# Notebook: a nanobody on a bacterial cyclopropane-fatty-acyl-phospholipid synthase

The target was a bacterial cyclopropane-fatty-acyl-phospholipid synthase, an enzyme family that modifies the acyl chains of membrane lipids; the sequence below may be one domain of it. The site posed a mixed chemical problem. Oily helix side chains offered a surface to bury, but acidic residues sat among them, and burying a charge without a partner is costly. A binder had to cover the grease and still answer the charge.

The structures and binding outcomes here were all computed, none measured, and should not be read as experimental findings.

Target sequence: MGVDYQKITEEILELAGMKINGSAPWDIQVHNKEFFKRVISEGELGIGESYVDGWWDAEKIESIYR

Starting nanobody: QVQLQESGGGLVQAGGSLRLTCALSERTDSTLVLGWFRQPPGKEREFVASLIVIFGIIHYTDSVKGRFTISRDNAENTLYLQMNSLKTEDTAVYYCAALVLLSRSTFSIKKYWGQGTQVTVSS

Folding the sequences together gives this model.
Amino acid sequence: MGVDYQKITEEILELAGMKINGSAPWDIQVHNKEFFKRVISEGELGIGESYVDGWWDAEKIESIYR
Amino acid sequence: QVQLQESGGGLVQAGGSLRLTCALSERTDSTLVLGWFRQPPGKEREFVASLIVIFGIIHYTDSVKGRFTISRDNAENTLYLQMNSLKTEDTAVYYCAALVLLSRSTFSIKKYWGQGTQVTVSS
Repeated sequence: MGVDYQKITEEILELAGMKINGSAPWDIQVHNKEFFKRVISEGELGIGESYVDGWWDAEKIESIYR
Repeated sequence: QVQLQESGGGLVQAGGSLRLTCALSERTDSTLVLGWFRQPPGKEREFVASLIVIFGIIHYTDSVKGRFTISRDNAENTLYLQMNSLKTEDTAVYYCAALVLLSRSTFSIKKYWGQGTQVTVSS
């Protein structure tokens, strides 16, 4: 019985006006499906380190960080 | 059960400022996202700004970027939206929203909405 990490991540981003693999500059393009578990499990560290590892990108990366 | 209450709306001239406040009924370390949405007259509710607490990310819709600032006061359990350089297009009912983790073991989540506060920008 597993947690659907992708669905949880999508719910989070939806409330932030962002989509997984959408066409907007701030939408997150996912290249490694391990991304979802990592970011839910590790929060801010997970999203930052998975970016460095090439697991995701966005056209307008600046709009994603504070 | 979390309840959200917006305040701070009103009538303001274009170019003016307003600060919206969203009071959350209880402090929770389980908040994943806090956000502001708005519903202009005759239109669907649209995204304005969010604080993605779990990721440490702030996102604004393009039309408000540079004019609006989202912020949070954990001690007061309050979310803010500072709205500067207001335009007539900003006229809408503004809603705050929260996404909350109800259970860490099942990752059960729930979305909560406030009742809305009217912002009217006159030319």

Residues were numbered sequentially along each chain, not by an antibody scheme. On the target, Ile8, Ile12 and Leu15 supplied much of the grease, with Glu11, Glu14 and Glu44 close by. Each mutant below was built on the running best and compared with it.

## The helix ridge under the three CDRs

The first mutant carried Gly56 to Leu in CDR2, with Ala97 to Trp and Leu99 to Met in CDR3. Here is what the three substitutions did to this binder: they lowered its predicted affinity, and the starting design remained the running best. Leu56 now lay against the target's Glu44, which Gly56 had only grazed. Trp97 kept the contact with Leu15, while Met99 kept Ile12 but lost Glu11. The whole pose shifted, and Val33 and Phe37 both came away from Leu15. Perhaps the bulkier side chains displaced good packing, though the trio could not be separated.

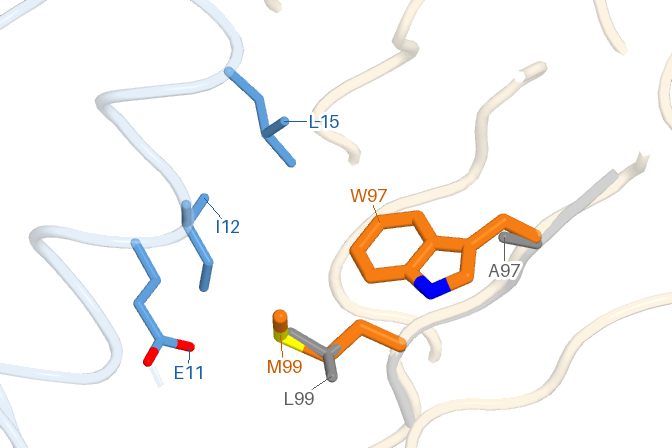
Leu99 to Met and Ala97 to Trp, with the old binder laid onto the new pose, near target residues Glu11, Ile12 and Leu15; the old side chains are gray, the new ones orange and the target's residues blue. These views use one predicted model apiece and draw its polar contacts as dashes; the description keeps to bonds found in a majority of the models.

The next mutant paired two CDR2 substitutions, Ile52 to Phe and Ile57 to Met. With both introduced, the predicted verdict for binding was a large impairment, and neither was carried forward. In the running best, Ile52 sat against the target's Ala16 and Ile57 against Ile64. The model gave no trustworthy placement for the mutant, so its new contacts could not be read. Phe is much larger than Ile and may have crowded the small Ala16, but the pair left that open.

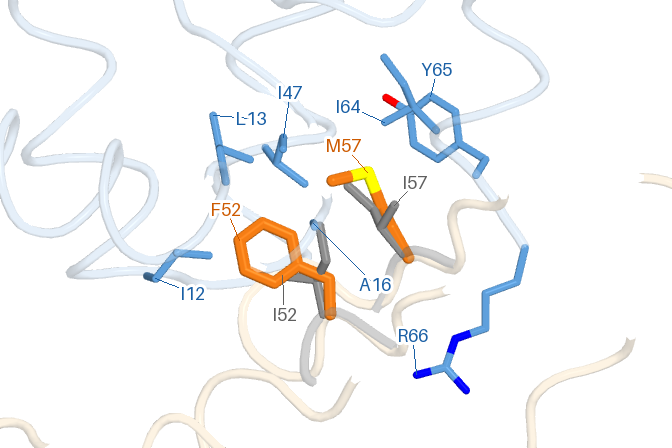
Ile57 to Met and Ile52 to Phe, with the variant laid onto the earlier design's pose, near target residues Ile12, Leu13, Ala16, Ile47, Ile64, Tyr65 and Arg66.

Ser50 to Ala, Phe55 to Thr and Phe107 to Trp came together in one mutant. On the binder, the set put predicted binding far down against the running best, which stayed as it was. Phe55 had filled a pocket-like patch of Ile12, Val39, Gly43 and Ile47 on the target; Phe107 had covered Val3, Ile8 and Ile40; Ser50 had touched Ala16. No reliable pose emerged to show what replaced these. Losing the aromatic ring at 55 for small, polar Thr was a plausible cost, not an isolated one.

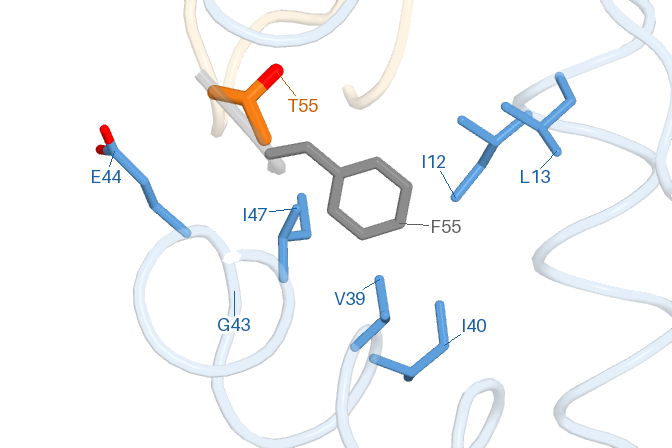
Phe55 to Thr, near target residues Ile12, Leu13, Val39, Ile40, Gly43, Glu44 and Ile47.

Val33 to Ala in CDR1 was joined with Ile58 to Pro in CDR2. Here is what they did to this binder: they lowered predicted affinity by a large margin, and the running best was kept. Val33 had rested against the target's Ile12 and Leu15, while Ile58 had made only light contact with Ser63, Ile64 and Arg66. The mutant's pose was too uncertain to interpret. Ala offers less oily surface than Val, which may have mattered, but Pro58 could equally have been responsible.

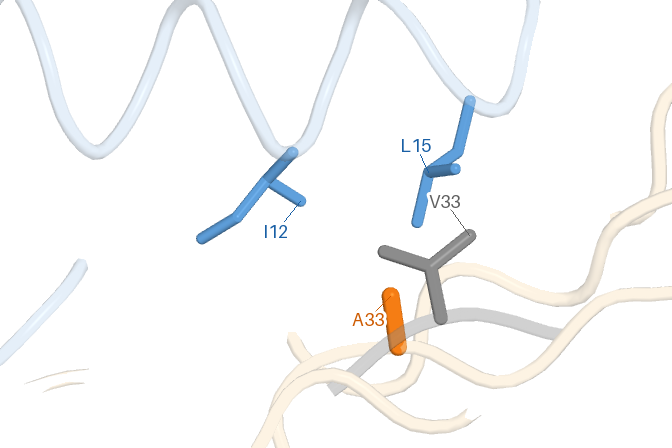
Val33 to Ala, near target residues Ile12 and Leu15.

Another mutant took His59 to Met in CDR2 and Leu99 to Tyr in CDR3. With the two introduced, the verdict for predicted binding was again a large impairment, so the running best did not change. The His59 side chain had hydrogen-bonded to the backbone of the target's Ala16 while lying against Met18 and Trp26; Leu99 had covered Glu11 and Ile12. No dependable new pose was available. Met cannot replace the hydrogen bond made by His, a likely loss, though Tyr99 was changed alongside it.

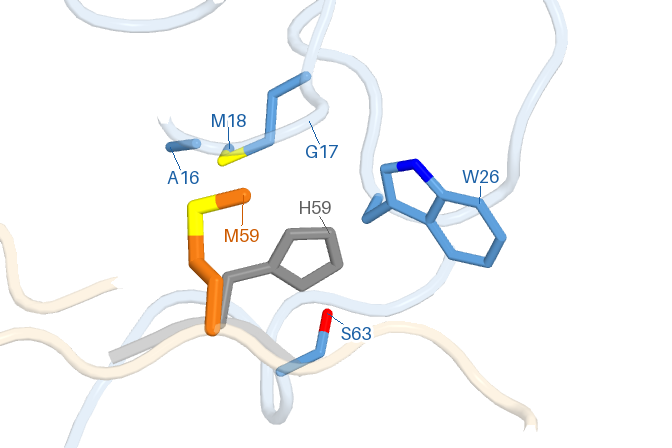
His59 to Met, with the variant laid onto the earlier design's pose, near target residues Ala16, Gly17, Met18, Trp26 and Ser63.

## CDR2 and CDR3 beside the acidic residues

Gly56 to Asn and Leu99 to Trp formed the next mutant. On the binder, they left predicted binding far below the running best, which was retained. Gly56 had just brushed the target's Glu44, and Leu99 had lain over Glu11 and Ile12. The model could not place the mutant credibly, so there were no new contacts to compare. Trp is far bulkier than Leu and may not have fitted at 99, but Asn56 shared the result.

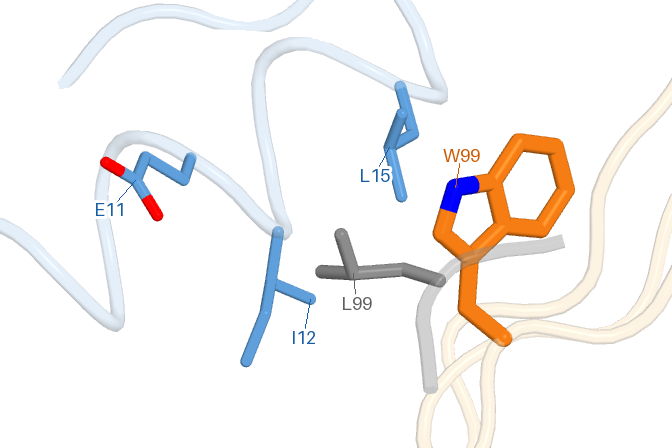
Leu99 to Trp, near target residues Glu11, Ile12 and Leu15.

In the following mutant, Ser50 to Ile and Leu51 to Gln changed CDR2, and Ile109 to His changed CDR3. Here is what they did to this binder: predicted affinity fell, and the running best stood. Ile50 still met the target's Ala16, and residue 51 had no steady target contact before or after. His109 kept its contact with Glu11 and added a hydrogen bond. Elsewhere, Leu32 and Ile54 lost Ile12, and Ala97 lost Leu15. That loss of oily packing may have outweighed the new polar contact.

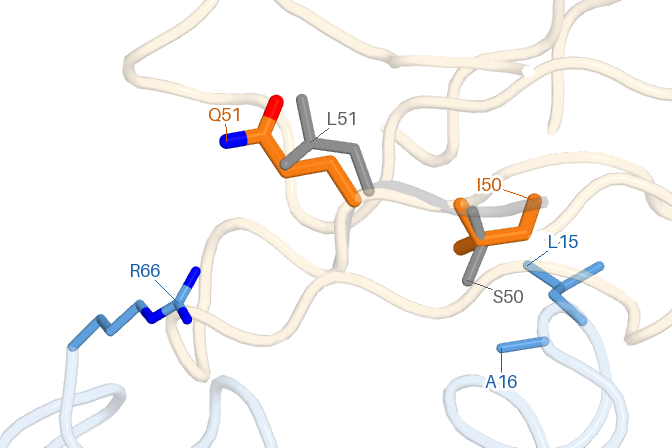
Ser50 to Ile and Leu51 to Gln, near target residues Leu15, Ala16 and Arg66.

Ile57 to Met in CDR2 was tested with Ser105 to Thr and Ser108 to Glu in CDR3. With these introduced, the predicted verdict for binding was an improvement, and this mutant became the running best. Met57 kept the target's Ile64 and also reached Ile47, while Ile109 gained contact with Ile8. Residues 105 and 108 touched nothing steadily on the target in either version. The longer, oily Met probably helped by covering more grease, although the other two were not ruled out. Met57 had also been in the failed pair with Phe52, which turned suspicion toward Phe52.

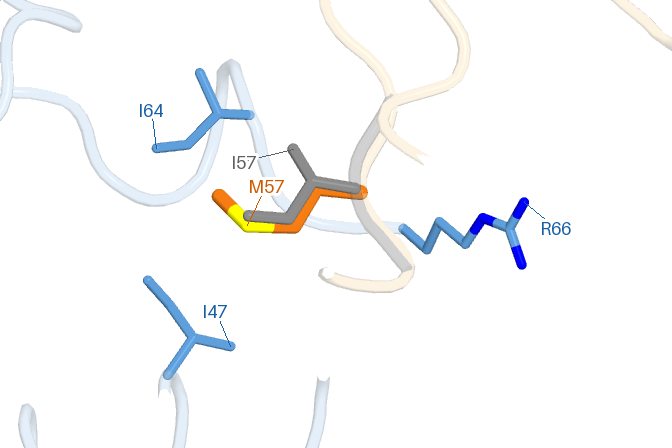
Ile57 to Met, near target residues Ile47, Ile64 and Arg66.

Gly56 to Asp and Ile58 to Glu then added two acids to CDR2. On the binder, they put predicted binding far down against the running best, and neither was kept. Asp56 formed a salt bridge with the target's Arg66 but also sat close to Glu44, a like charge. Glu58 lost the backbone hydrogen bond with Ile64 and the firm contact with Arg66 that Ile58 had made. Ile54 lost its backbone hydrogen bond with Glu44, and His59 lost its bond to the Ala16 backbone. Repulsion near Glu44 was a reasonable suspect.

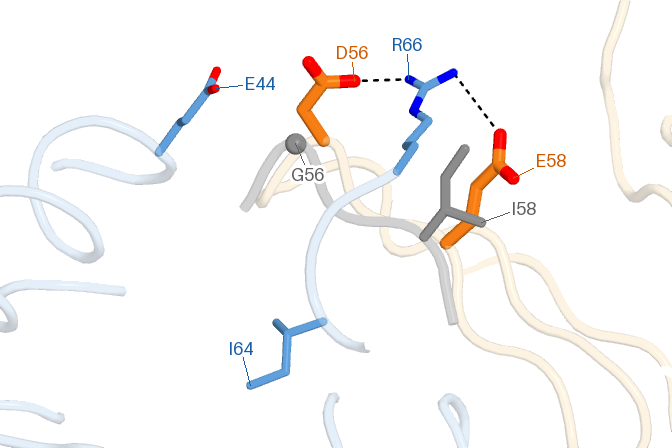
Ile58 to Glu and Gly56 to Asp, near target residues Glu44, Ile64 and Arg66.

## Position 99 and the Ile8 edge

Leu51 to Tyr in CDR2 and Leu99 to Arg in CDR3 came next. Here is what they did to this binder: they raised predicted affinity, and the mutant became the new running best. Leu99 had rested on the target's Glu11 and Ile12. Arg99 formed a salt bridge with Glu14, hydrogen-bonded through its side chain to the backbone of Glu11, and lay against Glu11 and Leu15. Residue 51 had no steady target contact either way, and Phe55 lost Ile12. A positive charge between two acids was the likeliest source of the gain, though Tyr51 was not tested apart.

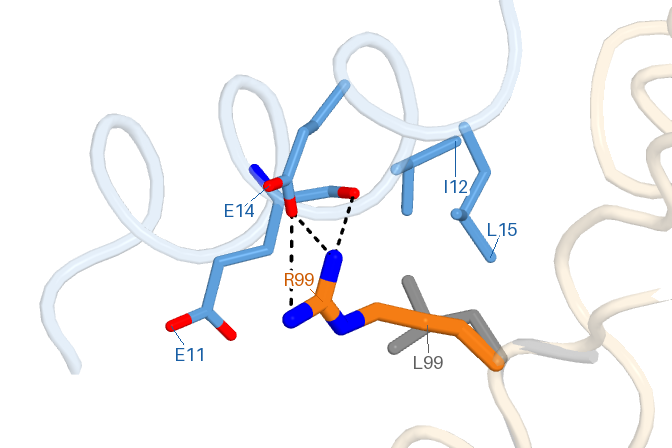
Leu99 to Arg, near target residues Glu11, Ile12, Glu14 and Leu15.

Two CDR3 substitutions followed: Phe107 to Gly and Ile109 to Thr. With both introduced, the predicted verdict was improvement, and both were carried forward. Phe107 had covered the target's Val3, Ile8 and Ile40; Gly107 only skimmed the first two. Thr109 kept Ile8 and turned its packing against Glu11 into a hydrogen bond. Phe55 regained Ile12, while Arg99 lost Leu15 and its bond to the Glu11 backbone. Polar Thr probably suited acidic Glu11 better than Ile did. The contacts did not explain why giving up Phe107 was tolerated.

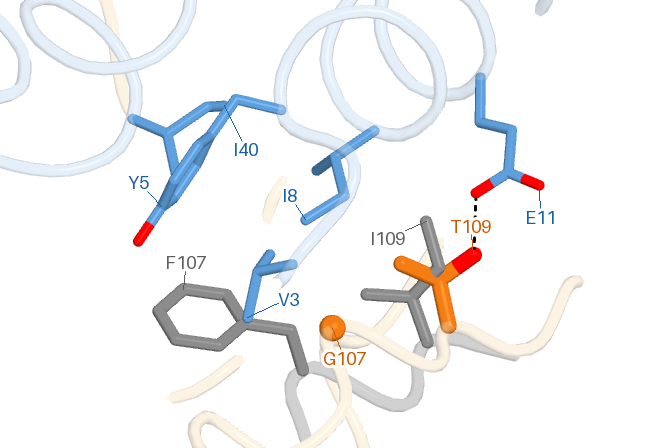
Phe107 to Gly and Ile109 to Thr, near target residues Val3, Tyr5, Ile8, Glu11 and Ile40.

Val33 to Ile in CDR1 and Gly107 to Ala in CDR3 were each a small increase in size. On the binder, they took predicted binding far below the running best, which stayed put. Ile33 kept the target's Ile12 and Leu15 and added Ala16; Ala107 now met Val3 and Ile8 fully. Arg99 even gained a salt bridge with Glu11, but Thr109 lost Ile8. Most listed contacts had grown, so they did not account for so large a drop.

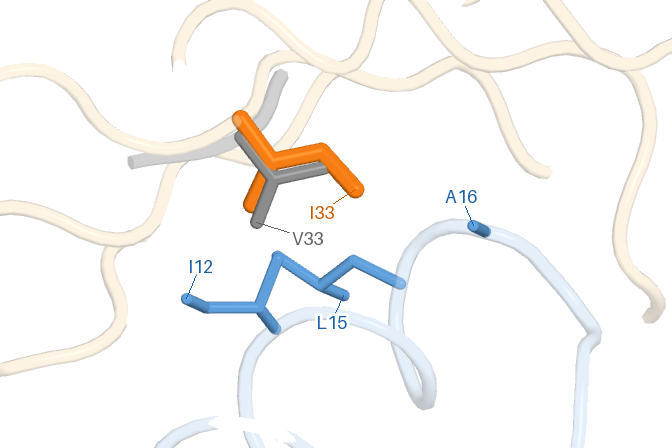
Val33 to Ile, near target residues Ile12, Leu15 and Ala16.

## CDR2 against the target's tail and second helix

Gly56 to Arg, Ile58 to Leu and Arg99 to Asn made up the next mutant. Here is what they did to this binder: they lowered predicted affinity by a large margin, and the running best held. Arg56 and Leu58 made backbone hydrogen bonds with the target's Ile64 and Glu62 respectively, and Leu58 exchanged Arg66 for Glu62 and Ile64. Asn99 touched Leu15 but gave up Glu11 and the salt bridge with Glu14. Ile54 lost Ile12, Ile40 and its backbone bond with Glu44. Uncharged Asn could not replace Arg's salt bridge, probably part of the cost.

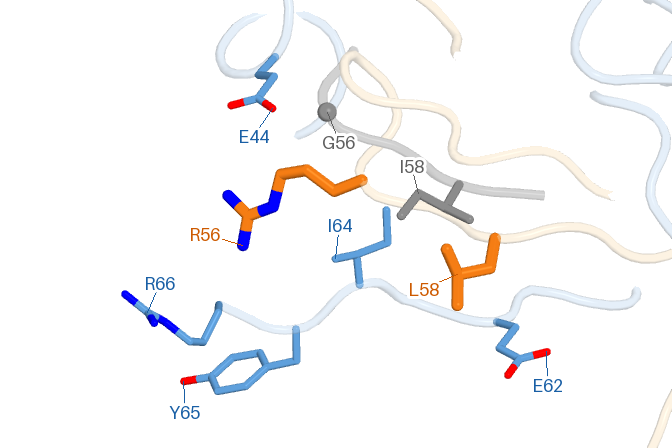
Ile58 to Leu and Gly56 to Arg, near target residues Glu44, Glu62, Ile64, Tyr65 and Arg66.

Leu32 to Gln in CDR1 was combined with Ile54 to Gly and Phe55 to Val in CDR2. With them introduced, the predicted verdict for binding was a large impairment, and none was kept. Gln32 still lay on the target's Ile12. Gly54, however, lost Ile12, Ile40 and the backbone hydrogen bond with Glu44, and Val55 kept Ile47 but not Ile12 or Val39. The shrinkage of two oily side chains at the centre of CDR2 was the probable reason, with their shares unresolved.

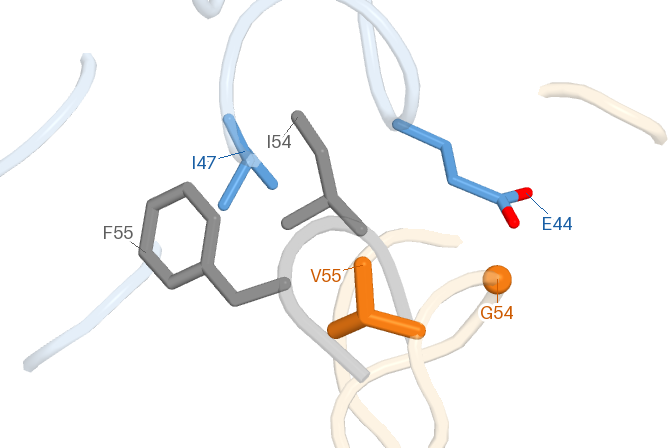
Phe55 to Val and Ile54 to Gly, with the old binder laid onto the new pose, near target residues Glu44 and Ile47.

Ile54 to Val, Met57 to Leu and Arg99 to Leu were all swaps to oily residues. On the binder, they left predicted binding far down against the running best, which was unchanged. Val54 kept the target's Ile12 and the backbone bond with Glu44 but lost Ile40. Leu57 kept Ile64 but lost Ile47. Leu99 regained Ile12 and kept Glu11, without the salt bridge to Glu14. Each swap gave something up, and the lost charge pairing was probably a substantial part.

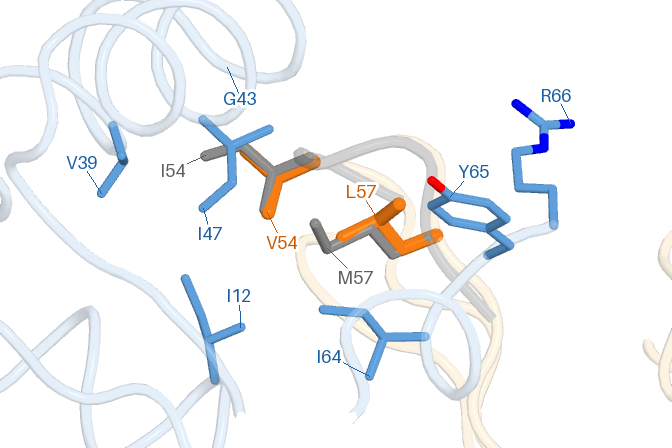
Ile54 to Val and Met57 to Leu, near target residues Ile12, Val39, Gly43, Ile47, Ile64, Tyr65 and Arg66.

## CDR1 and position 107

Leu32 to Phe and Gly35 to Ser in CDR1 were joined by Gly107 to Asn in CDR3. Here is what they did to this binder: predicted affinity fell, and the running best remained. Phe32 stayed on the target's Ile12. The Ser35 side chain hydrogen-bonded to the backbone of Leu15, and Asn107 settled against Val3 and Ile8. Against these gains, Thr109 lost Ile8. Placing polar Asn against oily residues may have been unfavorable, but the contacts alone did not settle it.

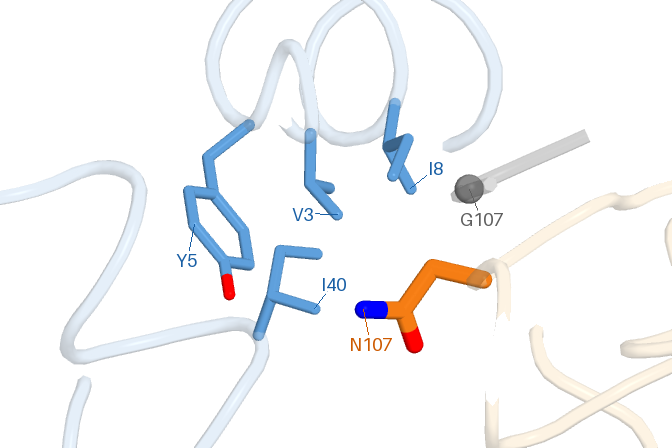
Gly107 to Asn, near target residues Val3, Tyr5, Ile8 and Ile40.

Leu32 to Tyr and Gly107 to Gln made another CDR1 and CDR3 pair. With both introduced, the predicted verdict for binding was impairment, and the running best was kept. Tyr32 still covered the target's Ile12, and Gln107 reached Val3, Ile8 and Ile40. Arg99 gained a salt bridge with Glu11 and a side-chain bond to its backbone. Phe55 lost Ile12, however, and Thr109 lost Ile8. Those lost oily contacts may have outweighed the additions.

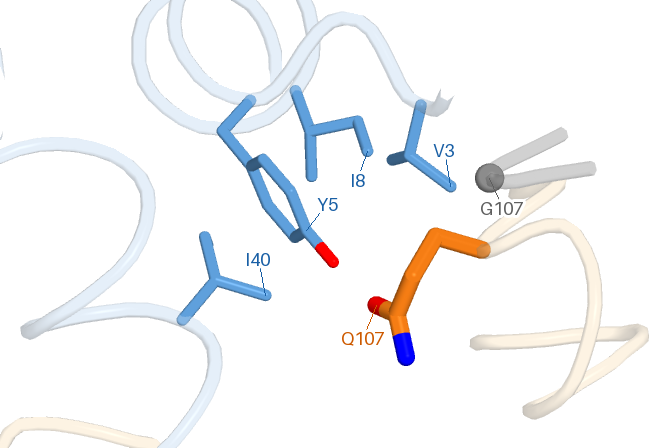
Gly107 to Gln, near target residues Val3, Tyr5, Ile8 and Ile40.

The overall best was therefore the mutant that brought in Gly107 and Thr109, on top of Met57, Thr105, Glu108, Tyr51 and Arg99. Its binding was predicted to be far better than the starting design's, with a confidently modelled interface.

Final design: QVQLQESGGGLVQAGGSLRLTCALSERTDSTLVLGWFRQPPGKEREFVASYIVIFGMIHYTDSVKGRFTISRDNAENTLYLQMNSLKTEDTAVYYCAARVLLSRTTGETKKYWGQGTQVTVSS

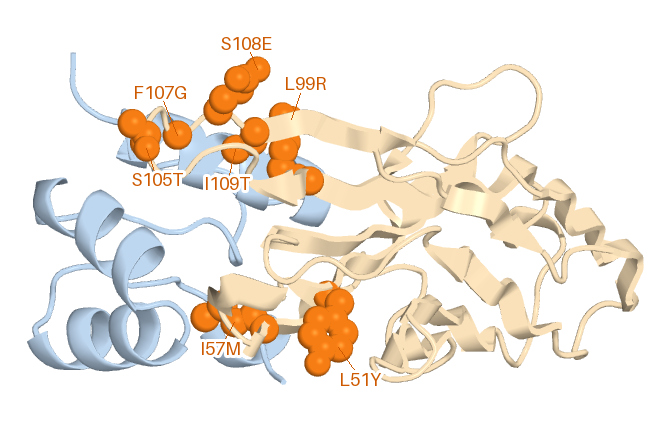
The whole final complex, with the target in pale blue, the binder in pale orange and the side chains that differ from the start as orange spheres.

## What this target wants from a binder

The predictions favored an oily CDR1 and CDR2 surface over the target's Ile12, Leu15, Ala16 and Ile47. Val33, Ile54 and Phe55 carried much of it, and every replacement tried at these positions, smaller or larger, sat in a mutant that fared far worse. Leu32 was also best left alone. Met57 served well against Ile47 and Ile64, while His59 suited a hydrogen bond to the Ala16 backbone.

Beside the acids, the favored chemistry was different. Arg99 paired with Glu14, and all the other side chains tried there, whether oily, aromatic or polar, belonged to losing mutants. Thr109 offered Glu11 a hydrogen bond while still touching Ile8.

Gly56 and Gly107 were best kept small: each larger residue tried in their place accompanied a loss, even when it added contacts. Acidic residues near Glu44 looked especially risky. Nearly all these lessons come from combined substitutions, so they are leanings rather than proofs. The broadest is that more contacts did not ensure better predicted binding; matching grease to grease and positive charge to the acids was the safer guide.